Biochemist: What is the target, and where does the nanobody sit on it?

Structural biologist: It is a bacterial DUF503 domain-containing protein. The site spans a strand edge, a neighbouring charged helix and nearby loops.

Biochemist: The target sequence is: MVVGVATARLFIRASRSLKEKRRVLQSLKERLRKRFNISVAEVGAQDNHQVAELGLATVSWSRGTVEKTLEAVRCFLERQPQAALSALQWECL

The starting nanobody is: QVQLQESGGGLVQPGGSLRLSCAASGSSLNIYIMGWYRQTPGNQRELVATINDNGYIDYADSLKGRFTISRENAENTVYLQMNSLKPEDTAIYYCKYSLIIRRGVYLAYWGQGTQVTVSS

Predicted starting complex, target first:
Amino acid sequence: MVVGVATARLFIRASRSLKEKRRVLQSLKERLRKRFNISVAEVGAQDNHQVAELGLATVSWSRGTVEKTLEAVRCFLERQPQAALSALQWECL
Amino acid sequence: QVQLQESGGGLVQPGGSLRLSCAASGSSLNIYIMGWYRQTPGNQRELVATINDNGYIDYADSLKGRFTISRENAENTVYLQMNSLKPEDTAIYYCKYSLIIRRGVYLAYWGQGTQVTVSS
């Protein structure tokens, strides 16, 4: 069993309030869960309406599968119209 | 350390054109996305256009047809051709490069911004 973890920092492009940020993030988290075998939660920057920090985790039988999932998540986050990826770090446990 | 340097901004009349460029300083950079954003006073930084290392291009819907993004891979340079400029295009334009620092570590870098002013 291999566990992969990641932290992603996002700039929320059109957010003018925490309410707008929450709406963008809820939609993004739902799409991430639907598309990938991951758990995702907001883990920081809760008081900043322009910045989001997401924590992600995935489990698989192999390191290769975990790394492939996390790289696919990065590519997906780079293509989002409402958020710009500022940083992503992942590792296998 | 990576630094981005924008150029090509300035004052232009409505209907005019400008070409912005952005170059990355640094050796052995693994850049996978280059892009342009803009910011007016009191507003958020908004997407203008991006281009991926696989050639995929994305434009903001409101700017489609007037702006063209292109890249020169040998020089780590991205361009923004802006035509038919309007007063509402007045903003600070920033380039953003997304880099692979190493496997599992990805960072974006921003330029300092270049002012584009379309006089009314």
């Amino acid at each position: 069993m291999v566990v992969g973890v990641a932290t992603a920092r996002l700039f929320i492009r059109a957010s003018r309030s925490l309410k707008e940020k929450r709406r963008v993030l809820q939609s993004l988290k739902e799409r991430l869960r639907k598309r990938f075998n991951i758990s995702v939660a907001e883990v920081g920057a809760q008081d900043n309406h322009q910045v989001a920090e997401l924590g992600l985790a995935t489990v698989s039988w192999s390191r290769g599968t975990v790394e492939k999932t996390l790289e696919a998540v990065r590519c997906f986050l780079e293509r989002q119209p409402q958020a710009a990826l500022s940083a992503l770090q992942w590792e296998c446990l | 350390q990576v630094q981005l340097q924008e150029s090509g901004g300035g004052l232009v009349q409505p209907g005019g054109s400008l070409r912005l460029s952005c170059a990355a300083s640094g050796s052995s950079l693994n850049i996978y996305i280059m892009g342009w954003y803009r910011q007016t006073p009191g507003n958020q930084r908004e997407l203008v256009a991006t281009i991926n290392d696989n050639g995929y291009i994305d434009y903001a819907d409101s700017l489609k047809g007037r702006f063209t993004i292109s890249r020169e891979n040998a020089e780590n340079t991205v361009y923004l051709q802006m035509n038919s400029l309007k007063p509402e295009d007045t903003a600070i334009y920033y380039c953003k490069y997304s880099l692979i620092i190493r496997r599992g570590v990805y960072l974006a870098y921003w330029g300092q911004g270049t002012q584009v002013t379309v006089s009314s």

How should I read the results?

Structural biologist: Structures and outcomes alike are predictions, so experiments might show something different. Numbering is sequential along each chain, with no antibody scheme. Initially, the binder's CDR3 pairs its backbone with target S86, L88 and W90. Each trial mutates the working design, the best so far, and is compared with it.

Biochemist: What comes of V to T at position 105 and L to V at position 107, in CDR3?

Structural biologist: The modelled interaction gets much weaker. Originally, these residues rest against target Q89 and A87, respectively. The variant cannot be placed reliably, so its contacts offer no explanation.

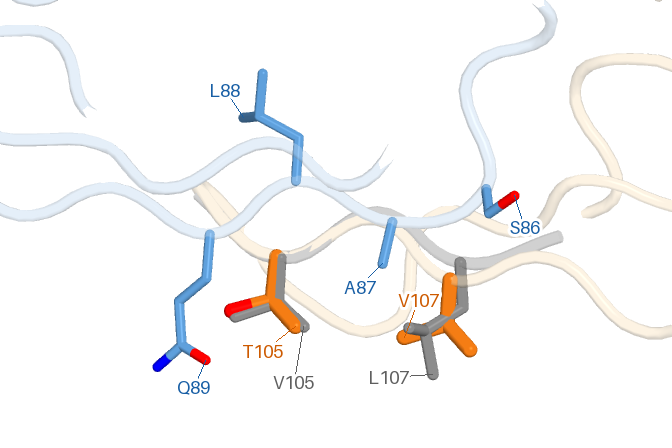
V to T at position 105 and L to V at position 107 beside target S86 to Q89, with old side chains gray, new ones orange and target residues blue. Only one of the repeated predictions is pictured each time, with dashes for its possible hydrogen bonds; the description keeps to bonds found in a majority of the models.

Biochemist: And Y to D at position 32 in CDR1, with R to E at 103, Y to I at 106 and A to Y at 108 in CDR3?

Structural biologist: This is expected to be a far weaker binder, with no dependable pose. Binder Y32 and R103 normally engage target E78 and E67, so acids there may be repelled. Isoleucine also lacks the hydroxyl that binder Y106 offers target E71.

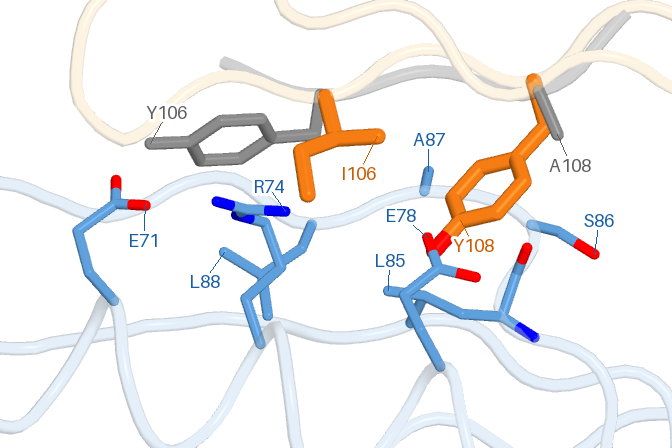
Y to I at position 106 and A to Y at position 108, overlaid on the earlier pose near target E71, R74, S86 and L88.

Biochemist: What about K to R at position 96, in CDR3?

Structural biologist: The modelled interaction gets weaker. Both residues hydrogen-bond to the backbone of target L85, but framework Y37 and Q44 lose their packing against target R13, while Q44 reaches target H49 and Q50. The bulkier arginine may nudge the framework.

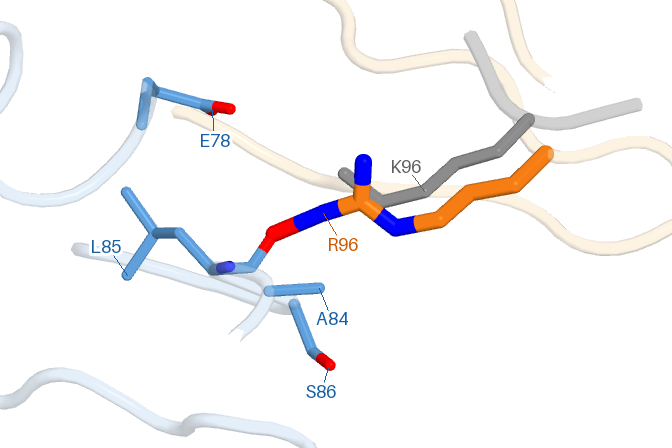
K to R at position 96, near target E78 and L85.

Biochemist: And I to S at position 33 in CDR1, with V to T at position 105?

Structural biologist: A weaker binder is expected. Serine loses isoleucine's contact with target E78, and threonine only grazes target L88 and Q89. Binder S98 gains a hydrogen bond to E78, but Y106 stops packing against target E71. Lost packing may outweigh that gain.

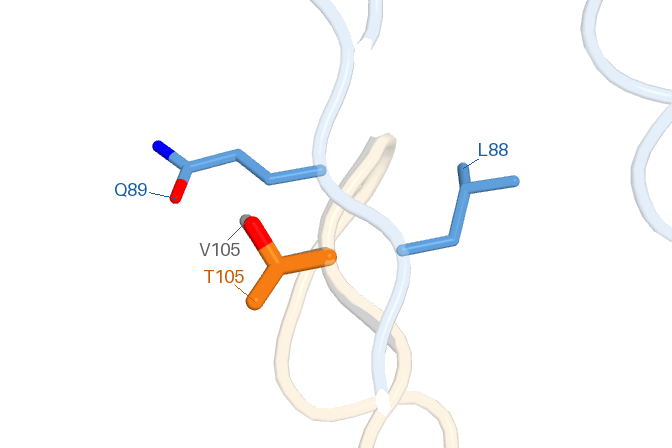
V to T at position 105, beside target L88 and Q89.

Biochemist: Within CDR3, what about R to S at position 103, G to Q at 104, L to Y at 107 and A to R at 108?

Structural biologist: The modelled interaction gets far weaker, and the pose is uncertain. Serine cannot keep the salt bridge to target E67, and larger residues may disturb the backbone pairing with target W90 and S86.

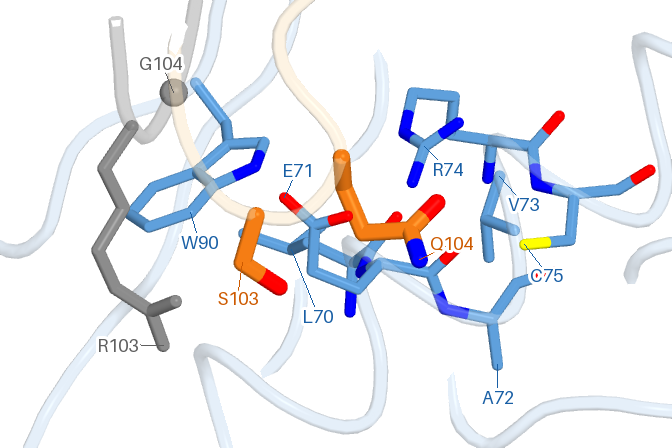
G to Q at position 104 and R to S at position 103, overlaid on the earlier pose near target E71, R74 and W90.

Biochemist: And I to R at position 100 in CDR3, with V to T at position 105?

Structural biologist: This is expected to be a stronger binder, and it becomes the working design. Isoleucine has no steady contact, whereas arginine approaches target R74, another positive charge. Threonine only brushes target Q89 and L88. These contacts do not explain the gain.

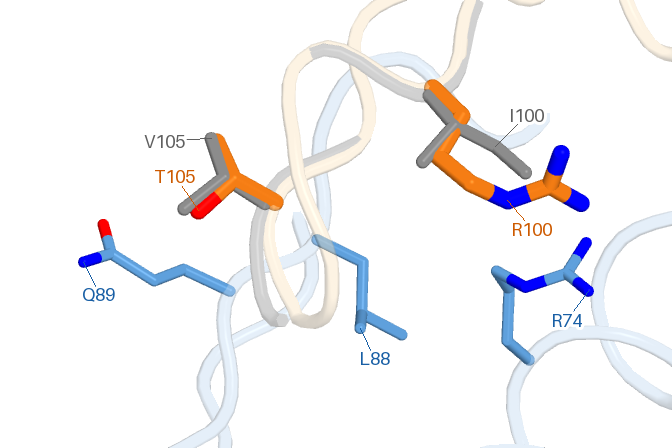
I to R at position 100 and V to T at position 105, with target R74, L88 and Q89.

Biochemist: What follows from G to Q at position 104 and L to F at position 107?

Structural biologist: The modelled interaction gets much weaker, with no trustworthy placement. In the working design, glycine pairs with target W90 and leucine lies against target A87. Added bulk may spoil that close fit along the strand.

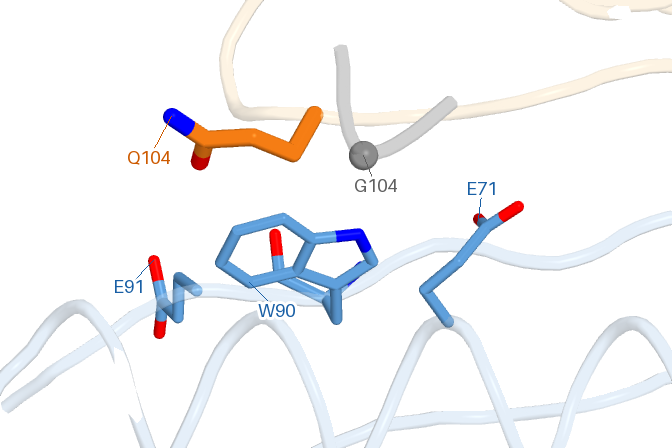
G to Q at position 104, near target E71, W90 and E91.

Biochemist: Take I to N at position 33 and L to V at 107, plus N to D at 54 and Y to I at 56 in CDR2.

Structural biologist: The modelled interaction gets stronger, and all four mutations carry forward. Positions 33 and 107 touch target E78 and A87 more lightly, 56 loses a faint contact with target R79, and 54 stays unengaged. Elsewhere, binder Y37 meets target A84, D58 forms a salt bridge with target R79, and S98 hydrogen-bonds to target E78, so the benefit may be indirect. Binder T105 and V107, unfavorable together earlier, are tolerated in this setting.

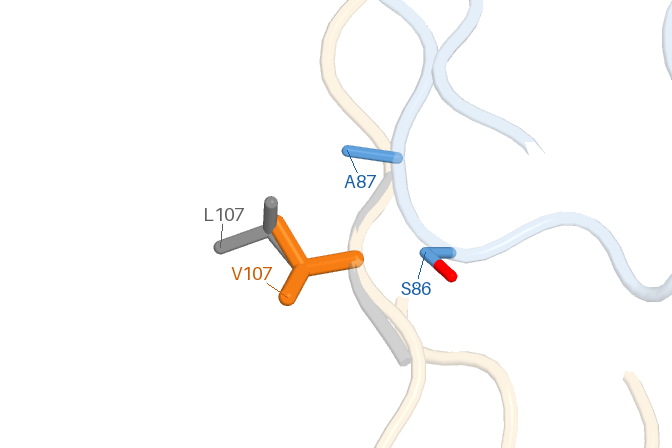
L to V at position 107, beside target S86 and A87.

Biochemist: How about Y to P at position 32, R to K at 100, G to P at 104 and V to I at 107?

Structural biologist: A far weaker binder is expected, without a reliable pose. Proline lacks a backbone NH and restricts the chain, which could disrupt pairing with target W90. It also removes the ring lying against target R74 and E78.

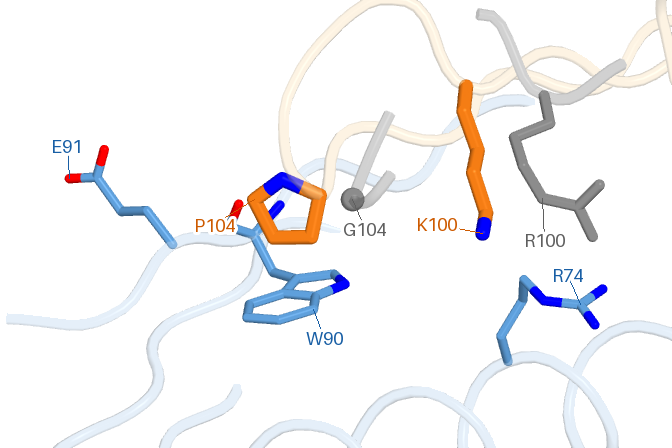
G to P at position 104 and R to K at position 100, near target R74, W90 and E91.

Biochemist: And D to W at position 58 in CDR2, with K to F at 96, G to L at 104 and A to E at 108?

Structural biologist: The modelled interaction gets much weaker, and the pose shifts. Positions 58 and 96 trade salt bridges with target R79 and E78 for contacts with target R13 and F11. Leucine lies against the helix and target W90, and glutamate pairs with target R9, but both positions lose their backbone pairing. The new contacts apparently cannot compensate.

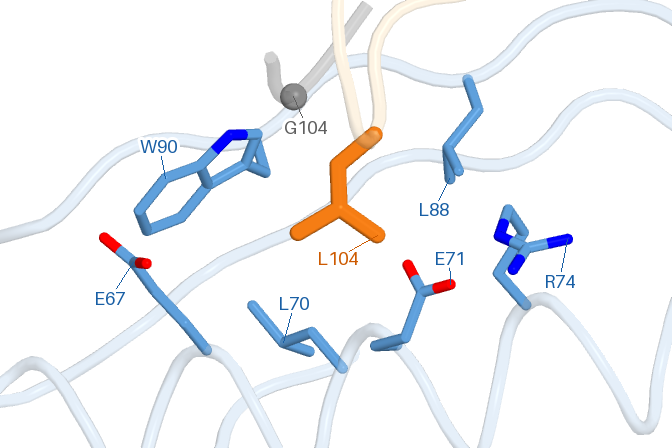
G to L at position 104, among target L70, E71, R74 and W90.

Biochemist: What does S to N at position 28, in CDR1, do?

Structural biologist: Predicted binding is essentially unchanged, so serine stays. Neither residue steadily contacts the target, though binder D58 adds packing against target R79.

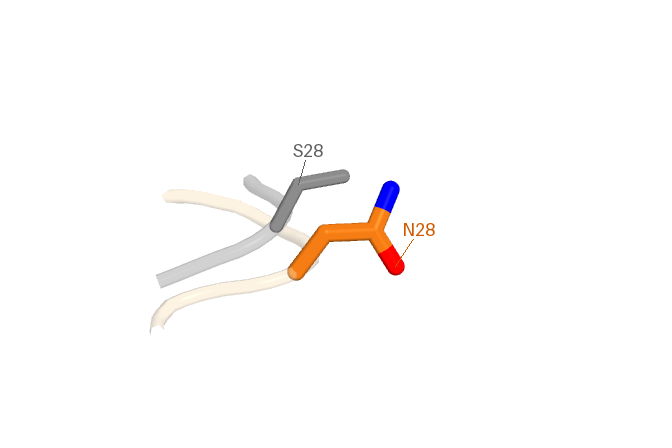
S to N at position 28, with no target residue close enough to draw.

Biochemist: And D to A at position 58?

Structural biologist: This is expected to be a stronger binder, and alanine joins the working design. The salt bridge to target R79 disappears, while binder N33 settles against target E78 and Q44 against target R13. Perhaps that bridge scarcely repays the cost of stripping water from its charges.

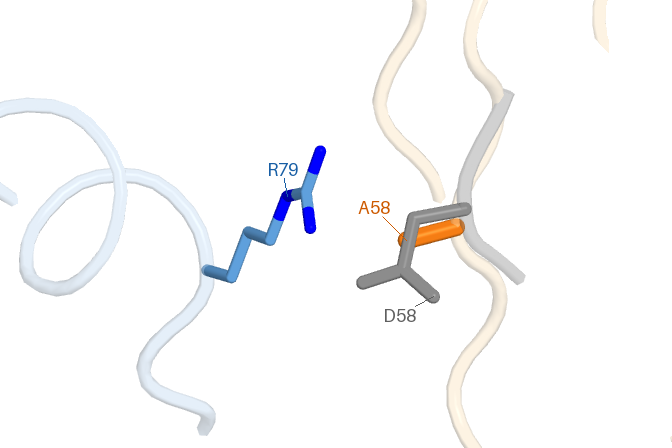
D to A at position 58, near target R79.

Biochemist: What about R to G at position 102 and R to K at position 103, in CDR3?

Structural biologist: The modelled interaction gets far weaker. Position 102 has no steady contact either way. Lysine keeps the contacts with target E67 and W90 but sits near the like charge of target R63. Repulsion or a floppier loop could be responsible.

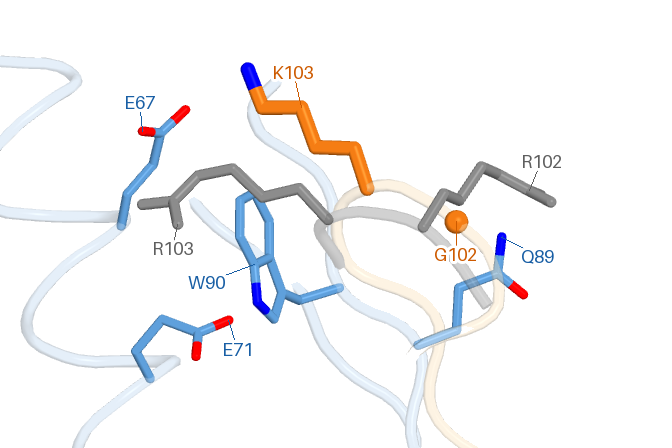
R to G at position 102 and R to K at position 103, with target E67 and W90.

Biochemist: And Y to F at position 32, I to Y at 56, V to T at 107 and A to I at 108?

Structural biologist: A much weaker binder is expected, and its placement is unresolved. Phenylalanine lacks the hydroxyl for bonding to target E78, and isoleucine may crowd target S86, but no mutation is isolated here.

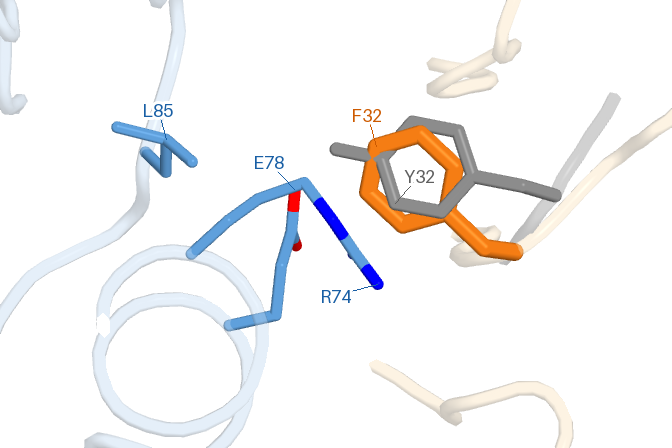
Y to F at position 32, near target R74, E78 and L85.

Biochemist: What happens with G to N at position 104?

Structural biologist: The modelled interaction gets much weaker. Asparagine keeps the backbone pairing with target W90 and adds hydrogen bonds to W90 and E91. However, framework Y37 and L47 lose contact with target A84 and P81, suggesting that accommodating a side chain here unsettles distant packing.

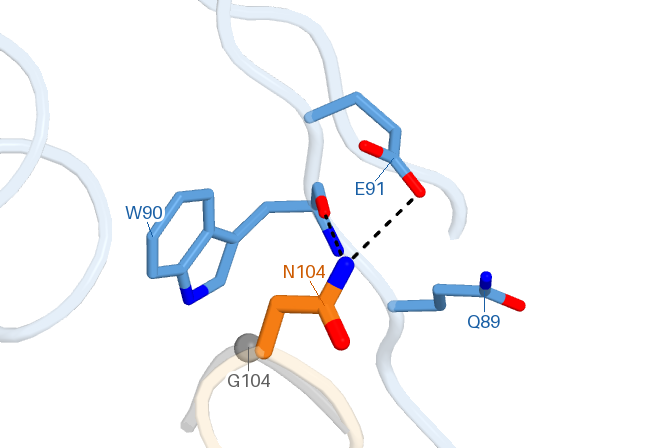
G to N at position 104, beside target Q89, W90 and E91.

Biochemist: And Y to N at position 32?

Structural biologist: This is expected to be a weaker binder. Asparagine only skims target R74 and E78 and loses the hydrogen bond to E78, while binder Y106 loses packing against target L88. Tyrosine's reach and broad ring probably both matter.

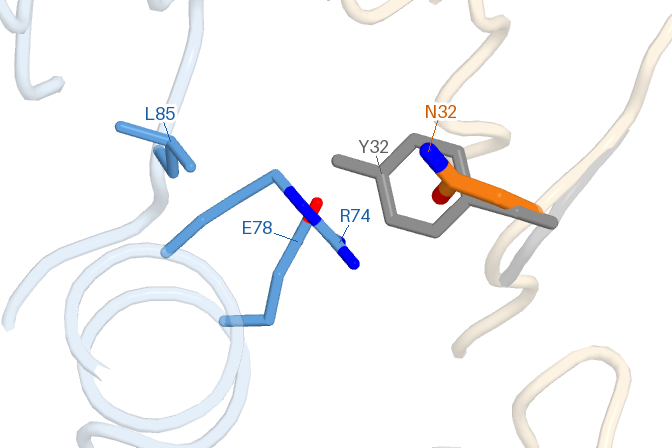
Y to N at position 32, near target R74, E78 and L85.

Biochemist: How about Y to G at position 32, R to K at 100, R to D at 103 and T to S at 105?

Structural biologist: The modelled interaction gets far weaker, leaving no credible pose. Glycine removes the ring against target R74 and E78, and aspartate may repel target E67, though the individual effects cannot be separated.

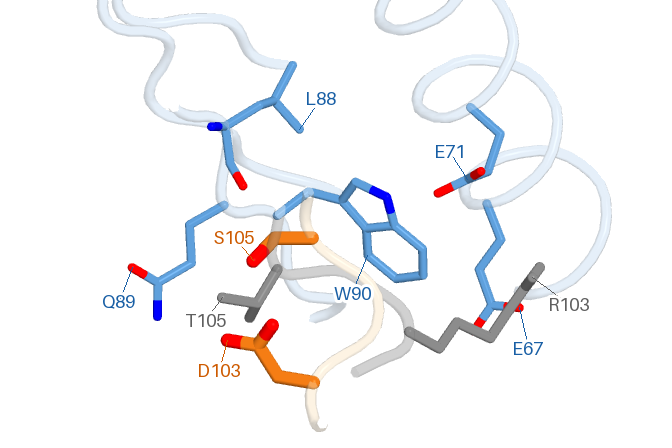
R to D at position 103 and T to S at position 105, overlaid on the earlier pose near target E67, Q89 and W90.

Biochemist: Which design comes out best overall?

Structural biologist: The one carrying N33, D54, I56, A58, R100, T105 and V107. It is expected to be a far stronger binder than the start, and its interface is confidently predicted.

Its sequence is: QVQLQESGGGLVQPGGSLRLSCAASGSSLNIYNMGWYRQTPGNQRELVATINDDGIIAYADSLKGRFTISRENAENTVYLQMNSLKPEDTAIYYCKYSLRIRRGTYVAYWGQGTQVTVSS

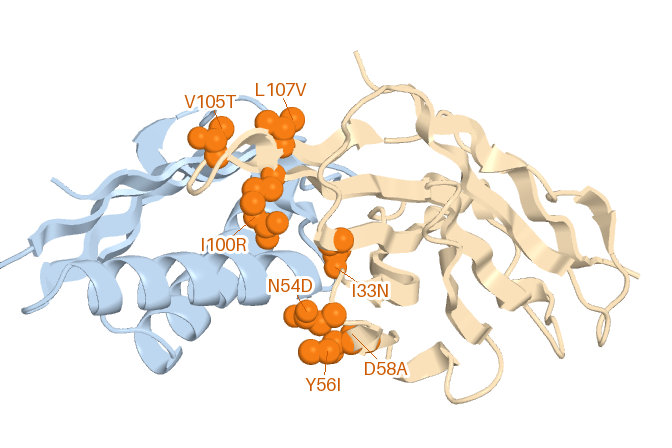
The whole final complex, with the target pale blue, the binder pale orange and side chains that differ from the start as orange spheres.

Biochemist: So what does this target want from a binder?

Structural biologist: The predictions favor a CDR3 whose G104, Y106 and A108 pair backbones with target W90, L88 and S86. They favor positive or hydrogen-bonding side chains facing the helix's acids: binder R103 for E67, Y106 for E71, and Y32, K96 and S98 for E78. The framework adds packing, with Y37 and W110 against target A84, L47 against P81, Q44 against R13 and R45 against F11.

Single mutations support tyrosine over asparagine at binder position 32, alanine over aspartate at 58, lysine over arginine at 96 and glycine over asparagine at 104. Combined mutations argue, less directly, against other side chains at 104, acids at 103 and bulk at 108. Overall, the predictions favor preserving strand pairing and framework packing over adding local contacts.